# A minibinder against a CheW-like domain

The surface this binder covers is a largely hydrophobic stretch between two exposed loops, one presenting a proline and a phenylalanine, the other an aspartate and a lysine. Short strand segments and the C-terminal helix complete the site. The target is a CheW-like domain-containing protein from Spirochaetota, and the sequence may represent just one domain of it.

Target sequence: MENSEIIDSLKSNQSSPPEDVNVKTGEKFVIVLIGEKKFALPELIVQEIIIENEIHYLPFTPHYIRGLINRQGEPYSVVDLQILFSNQMLEAKKFVILRNSVDKMSFIISDILKIVFINSNDIHFIKDQNDKDAYFHSSITHENDEIPVVDVQKIVIRIQDDLE

Starting binder, 81 residues: GYESVTAGNLTFRVRVRNERHRRKAELLKELAKDIANLSMLVIPVIAKYLDLGPNASPEDREAARWVIRQFLNDDDEDDDD

Folding the sequences together gives this model.
Amino acid sequence: MENSEIIDSLKSNQSSPPEDVNVKTGEKFVIVLIGEKKFALPELIVQEIIIENEIHYLPFTPHYIRGLINRQGEPYSVVDLQILFSNQMLEAKKFVILRNSVDKMSFIISDILKIVFINSNDIHFIKDQNDKDAYFHSSITHENDEIPVVDVQKIVIRIQDDLE
Amino acid sequence: GYESVTAGNLTFRVRVRNERHRRKAELLKELAKDIANLSMLVIPVIAKYLDLGPNASPEDREAARWVIRQFLNDDDEDDDD
């Protein structure tokens, strides 16, 4: 939440006084590279990006769980989205740490590309009636690219189902 | 025998084969009371280790012992009995 609804006595349009005339509704996204493909994450669920050389193997987990990484003494799970999307393990050393409102969870990524504000008109919601879009509820248009937005809640549900 | 560990809205089966397993199961129950500070994977991994025991591969057993040391602070090696 940009400046959170707590202070949002603003309730929207006073997002940044004295703002420029073209303020529009929209959201910020972190665009990352996973392998050669771009994906977007809502900036609100991203805590930070870290570099880590060691993933501690974790047994009895689904194959797309690479294990745990250490973030300042706290272990975070590593979800390999490339395995989920294309069944190919990603070799990389960068990780998106998700905010604890999701879980102590991270995504291994190839690189962070940029953080962008996307106007609501450029956010396209997907009616997911087929399996190919199981992990995406929207996409964004940015610089003539259409970039899928990862639905992190669906990732969490998949993990829960596989853990039984 | 078997005991249950509840973490959030999920319940996991834990097999208790000896007193060391009982100690680990009790520590796991205490850890499960504070699940908001843990990855959702920790409780299930430890519970599965206690369920499978000698039926898990040597690599899986060694990795699970690492998890137990980190989260239960229990250094006792578990011989299967």

All structures and binding effects here are computed estimates that still need testing at the bench.

At the outset, binder helix 2 lays Met40 and Leu41 against the target's C-terminal helix, with the Met40 backbone hydrogen-bonded to target Asp103. Further along, binder Val45, Lys48, Leu52, Ala56 and Asp60 gather around target Pro59 and Phe60, while Trp66 and Phe71 of helix 3 cover target Leu68. Every substitution is in the binder, and each variant is made from and compared with the best design so far, the template.

## The edges of the site and helix 1

L38Y/F71W is predicted to weaken binding. In the template, Leu38 only grazes target Asp103 and Lys104, while Phe71 rests on target Leu68 and Pro75. The variant has no reliable docked arrangement. Both side chains grow, so crowding is plausible, but neither can be blamed individually.

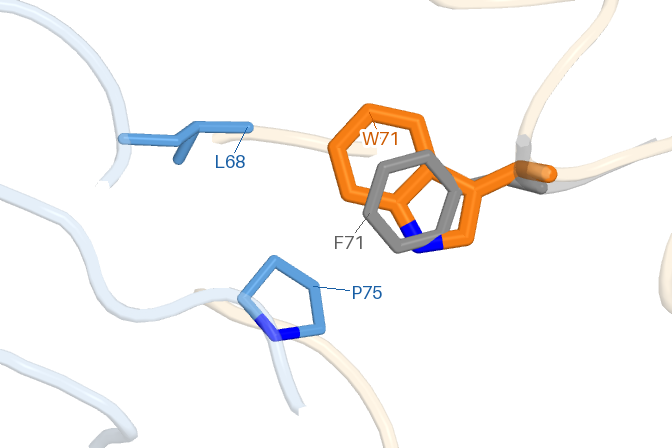
F71W beside target Leu68 and Pro75, with the old side chain in gray, the new one in orange and target residues in blue. Throughout, dashed lines are the polar contacts of just the one model drawn; a bond that most other predictions lack is treated as absent in the text.

L27K probably makes a better binder, and it becomes the template. Neither leucine nor lysine at this helix 1 position keeps hold of the target, and elsewhere binder Met40 loses target Val156, so the contacts do not explain the gain. Lysine may simply suit the binder's own surface better.

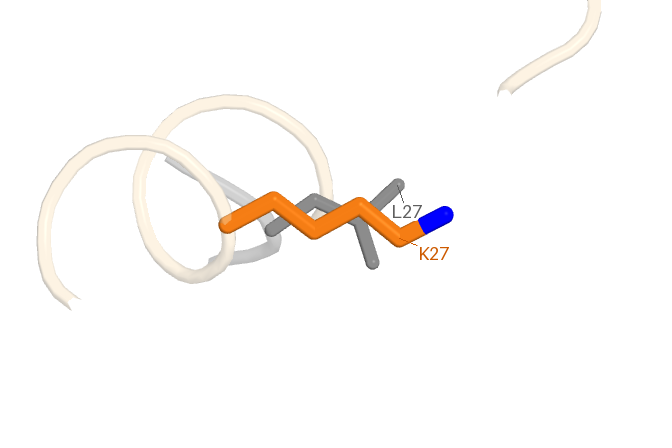
L27K, with no target residue near enough to be drawn.

## Around target Leu58, Pro59 and Phe60

Carrying V45F/W66L, the binder is probably much weaker than the template. Val45 sits on target Leu58 and Pro59, and Trp66 covers target His56 and Leu68; after the substitutions, the complex cannot be modelled with confidence. A phenyl ring may overfill the first site, or leucine may underfill the second.

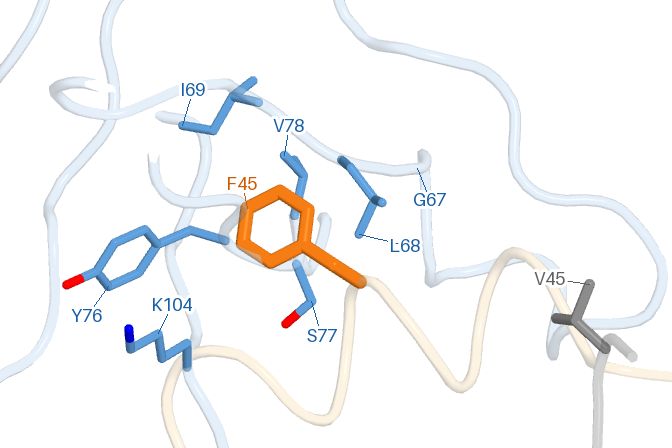
V45F, with the variant laid onto the earlier design's pose, among target Leu68, Ile69, Tyr76, Ser77 and Val78.

Judged against the template, L52W/A64I lowers predicted binding. Trp52 lies on target Phe60 as leucine did, and Ile64 settles on target Pro59, which alanine only brushed. Binder Met40 regains target Val156, but Val45 loses target Pro59, and Ala56 and Asp60 lose target Phe60. The added bulk seems to displace neighbours already fitted to this loop.

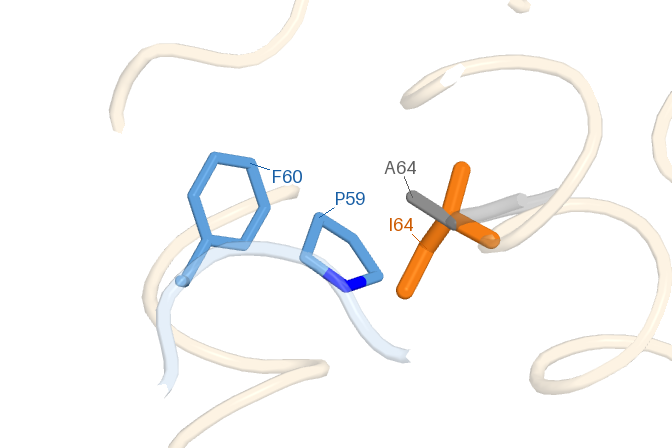
A64I next to target Pro59 and Phe60.

The L10D/A64P variant is computed to bind far less strongly than the template. Leu10, on a binder strand, lightly touches target Gln160 and Leu163, whereas aspartate makes no lasting contact. Pro64 reaches target Pro59 and Met40 recovers target Val156, but binder Asp60 loses both its hydrogen bond to target Tyr57 and its packing on Pro59, and Ala56 leaves target Phe60. Proline could distort helix 3, and a carboxylate is a poor partner for leucine; either may contribute.

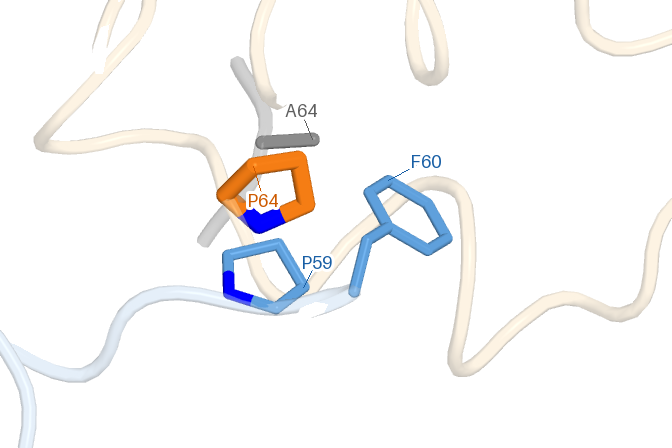
A64P alongside target Pro59 and Phe60.

The binder bearing V67F is expected to stick less well than the template. Valine scarcely reaches target Leu58, while phenylalanine packs against both Leu58 and Leu68. Although Met40 again picks up target Val156, binder Leu41, Val45 and Phe71 lose target Ile65, Pro59 and Leu68, respectively. The ring appears to act as a wedge, making its own contacts at the expense of established ones.

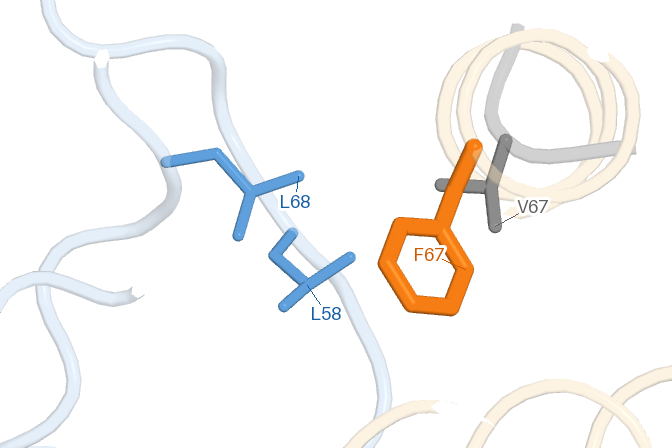
V67F with target Leu58 and Leu68.

D60N/A64K sharply weakens predicted binding. In the template, Asp60 hydrogen-bonds to target Tyr57 and lies against Pro59 and Phe60, with Ala64 at the fringe of the same loop. The variant finds no convincing placement. Asparagine is a weaker hydrogen-bond acceptor than aspartate, and lysine brings a long, charged chain to a nonpolar patch, but the two effects cannot be separated.

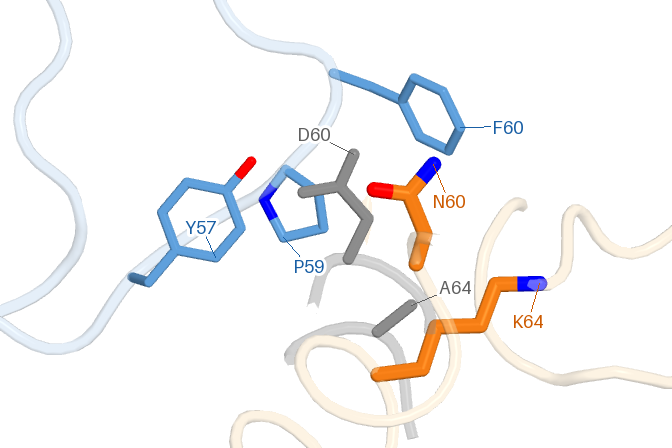
D60N/A64K near target Tyr57, Pro59 and Phe60.

## The facing surfaces of helices 2 and 3

L38A/L41E probably makes a far worse binder. In the current template, Leu38 packs against target Pro75 and Lys104 and makes a backbone hydrogen bond to Asp103, while Leu41 meets target Ile65 and Leu163. No dependable pose remains in the variant. Alanine removes nonpolar surface, and glutamate would put a charge among hydrocarbon side chains, where giving up its water is costly.

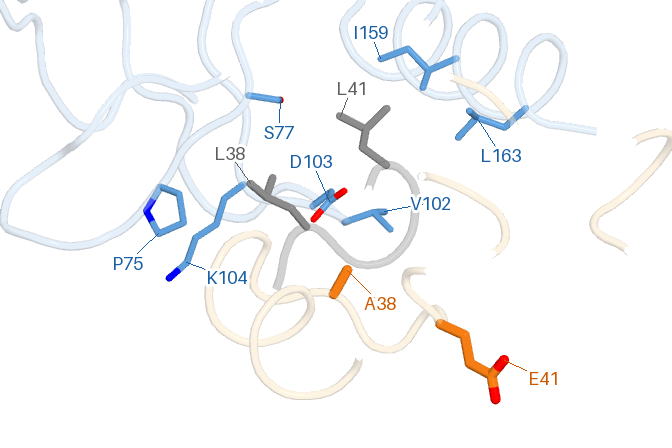
L38A/L41E, with the variant laid onto the earlier design's pose, near target Pro75, Ser77, Asp103, Lys104, Ile159 and Leu163.

With Y49Q/V67A, the binder is probably much weaker than the template. Tyr49 and Val67 make only glancing contact with target Phe60 and Leu58, respectively, yet the variant's docking becomes uncertain. Such slight contacts hardly account for the loss, so one or both residues may help hold the binder's helices together.

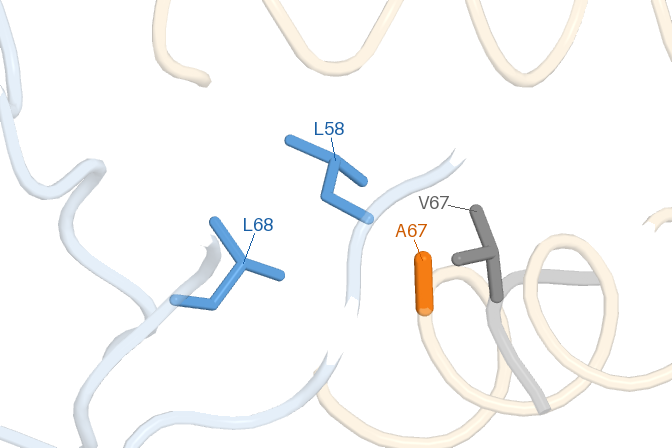
V67A opposite target Leu58 and Leu68.

## The binder's loops and strand 2

Relative to the template, A56I brings essentially no change in predicted binding, and it is not kept. Ala56, in the loop before helix 3, touches target Phe60, whereas isoleucine has no persistent partner. This peripheral contact seems dispensable.

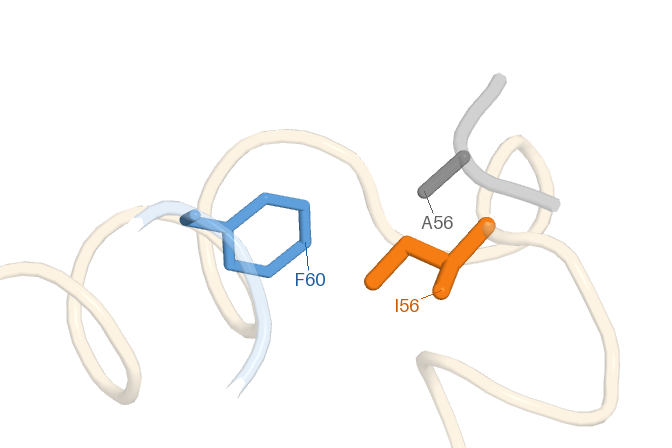
A56I and target Phe60.

The A36G/N37I variant is computed to bind far more strongly, and it takes over as the template. Ala36 and Asn37 merely skim target Asp103 and Lys104. Gly36 remains marginal, but Ile37, at the start of helix 2, packs against Val156, Ile159 and Gln160 of the target's helix and makes a backbone hydrogen bond to Asp103. Binder Leu41 also gains target Thr61, while Leu52, Ala56 and Asp60 slip off target Phe60.

Isoleucine suits this nonpolar helix face much better than an amide does, and glycine may give the preceding loop the freedom to seat it. Neither is tested alone, so the credit belongs to the pair.

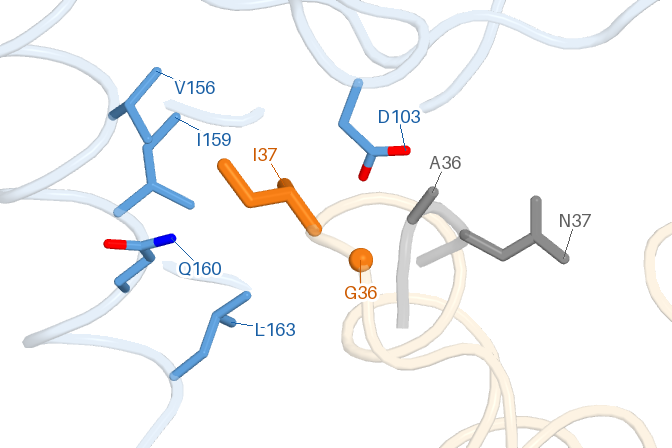
A36G/N37I, with the old binder laid onto the new pose, beside target Asp103, Val156, Ile159, Gln160 and Leu163.

The binder bearing L10P is predicted to stick far less well than the template. Leu10 now rests against target Glu164, while proline only brushes Leu163. Proline also lacks the backbone NH used in strand pairing, so the damage may extend to the binder's sheet. Like aspartate earlier, it is a poor strand former and cannot match leucine's nonpolar reach.

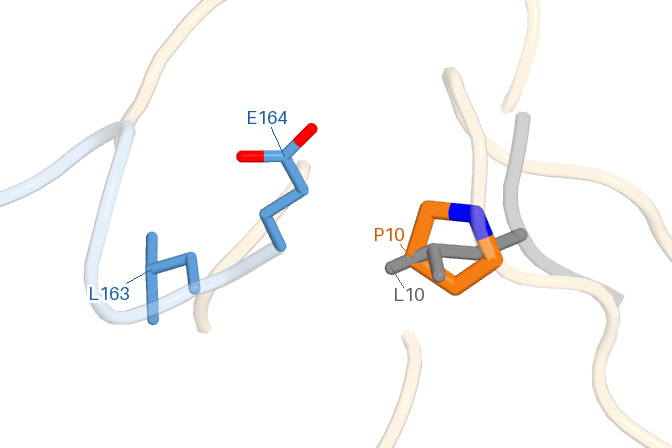
L10P near target Leu163 and Glu164.

## Helix 2 and its approach to the target

K48R weakens binding in the prediction. Arginine lies on target Phe60 just as lysine does, with the same charge. The losses come further back along the helix: binder Ile37 leaves target Gln160, and Leu38 gives up target Ser77 and its backbone hydrogen bond to Asp103. The broader guanidinium group may nudge the helix, though the contacts do not settle the cause.

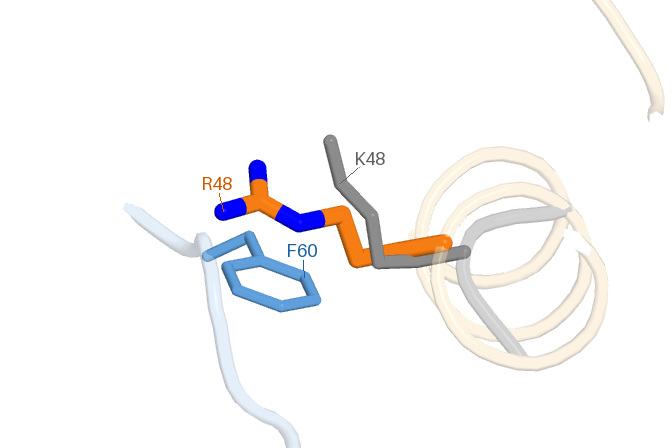
K48R against target Phe60.

P44Y probably gives a better binder, and it becomes the template. Pro44 hardly reaches target Phe60, whereas tyrosine spans Phe60 and Leu163, linking the target's loop to its C-terminal helix. Binder Leu10 gains target Gln160 and Leu163, and the Leu38 hydrogen bond to target Asp103 now runs between the two backbones. An aromatic ring plausibly fills this gap well, and removing a proline may relax helix 2. Ile37 and Leu38 lose target Gln160 and Ser77, as with K48R, so those losses need not be harmful in themselves.

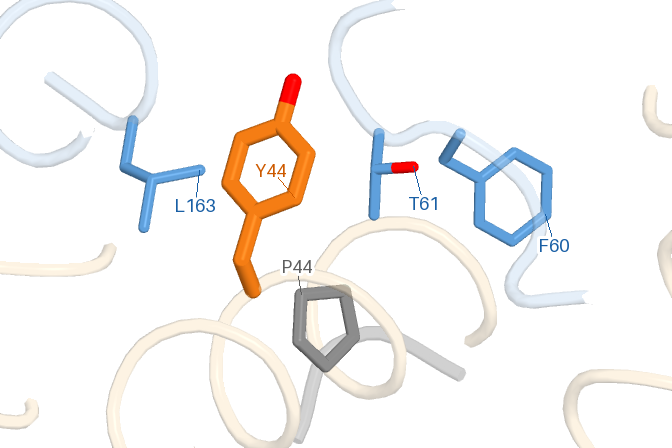
P44Y among target Phe60, Thr61 and Leu163.

Carrying V45I, the binder is probably no different from the template, which keeps valine. Isoleucine extends the contact from target Pro59 to Leu58, Phe60 and Thr61, while binder Leu10 loses target Leu163. There seems to be room for an extra methylene, but the wider contact brings no net benefit.

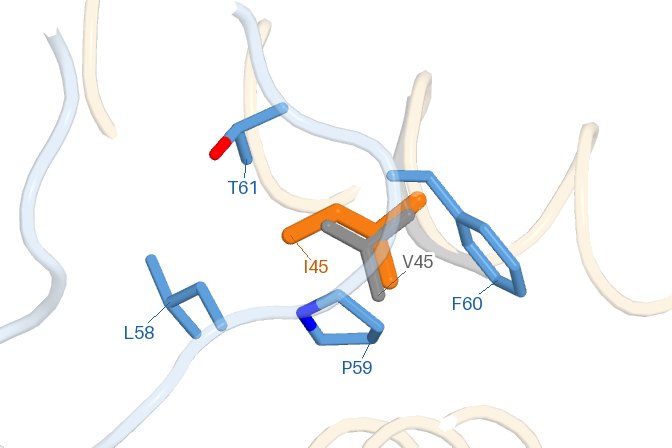
V45I with target Leu58, Pro59, Phe60 and Thr61.

Judged against the template, D34E leaves predicted binding about the same and is not carried forward. Asp34, in the loop leading into helix 2, just grazes target Val102, and glutamate has no stable contact. This is as expected for an exchange of acids at the rim.

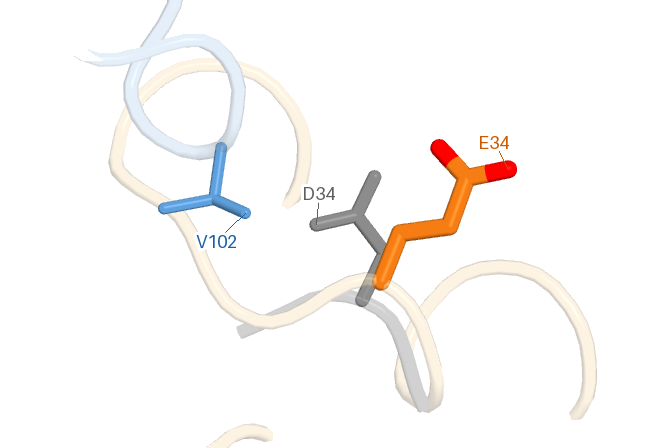
D34E near target Val102.

## What the target asks of a binder

The best design combines L27K, A36G/N37I and P44Y. It is predicted to bind far better than the starting binder, with a confidently modelled interface in which Leu52, Ala56 and Asp60 again touch target Phe60.

Final binder: GYESVTAGNLTFRVRVRNERHRRKAEKLKELAKDIGILSMLVIYVIAKYLDLGPNASPEDREAARWVIRQFLNDDDEDDDD

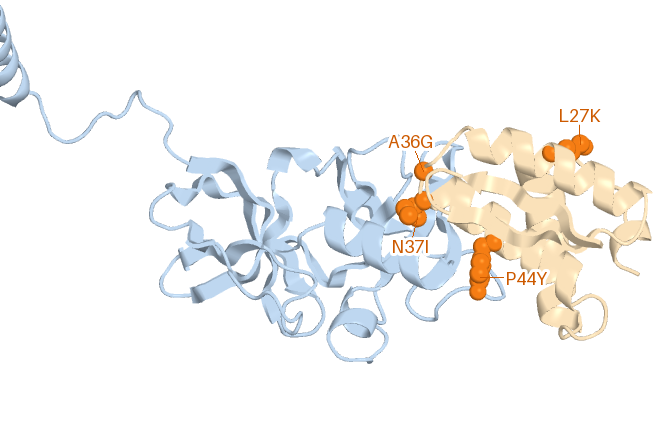
The whole final complex, with the target in pale blue, the binder in pale orange and the side chains that differ from the start as orange spheres.

The predictions favor a hydrophobic face on helix 2. Binder Ile37, paired with Gly36, covers target Met105, Val156 and Ile159, and the backbone at 37 and 38 hydrogen-bonds to target Asp103. Leu38 and Leu41 supply aliphatic packing, Tyr44 bridges target Phe60 and Leu163, and Leu10 lies along the target's C-terminal helix. Away from the interface, lysine is preferred to leucine at 27.

Around target Tyr57 to Phe60, the models favor valine or isoleucine at binder position 45, lysine over arginine at 48, and valine over phenylalanine at 67. Asp60, a small Ala64, and the aromatics Tyr49, Trp66 and Phe71 are best retained, although the evidence for them, as for Leu38 and Leu41, comes from paired substitutions. Positions 34 and 56 tolerate the changes tried.

The predictions argue against proline in the binder's strand, charge on the hydrophobic face of helix 2, and extra bulk at 52, 64 or 67, where a larger side chain can displace its neighbours from the target.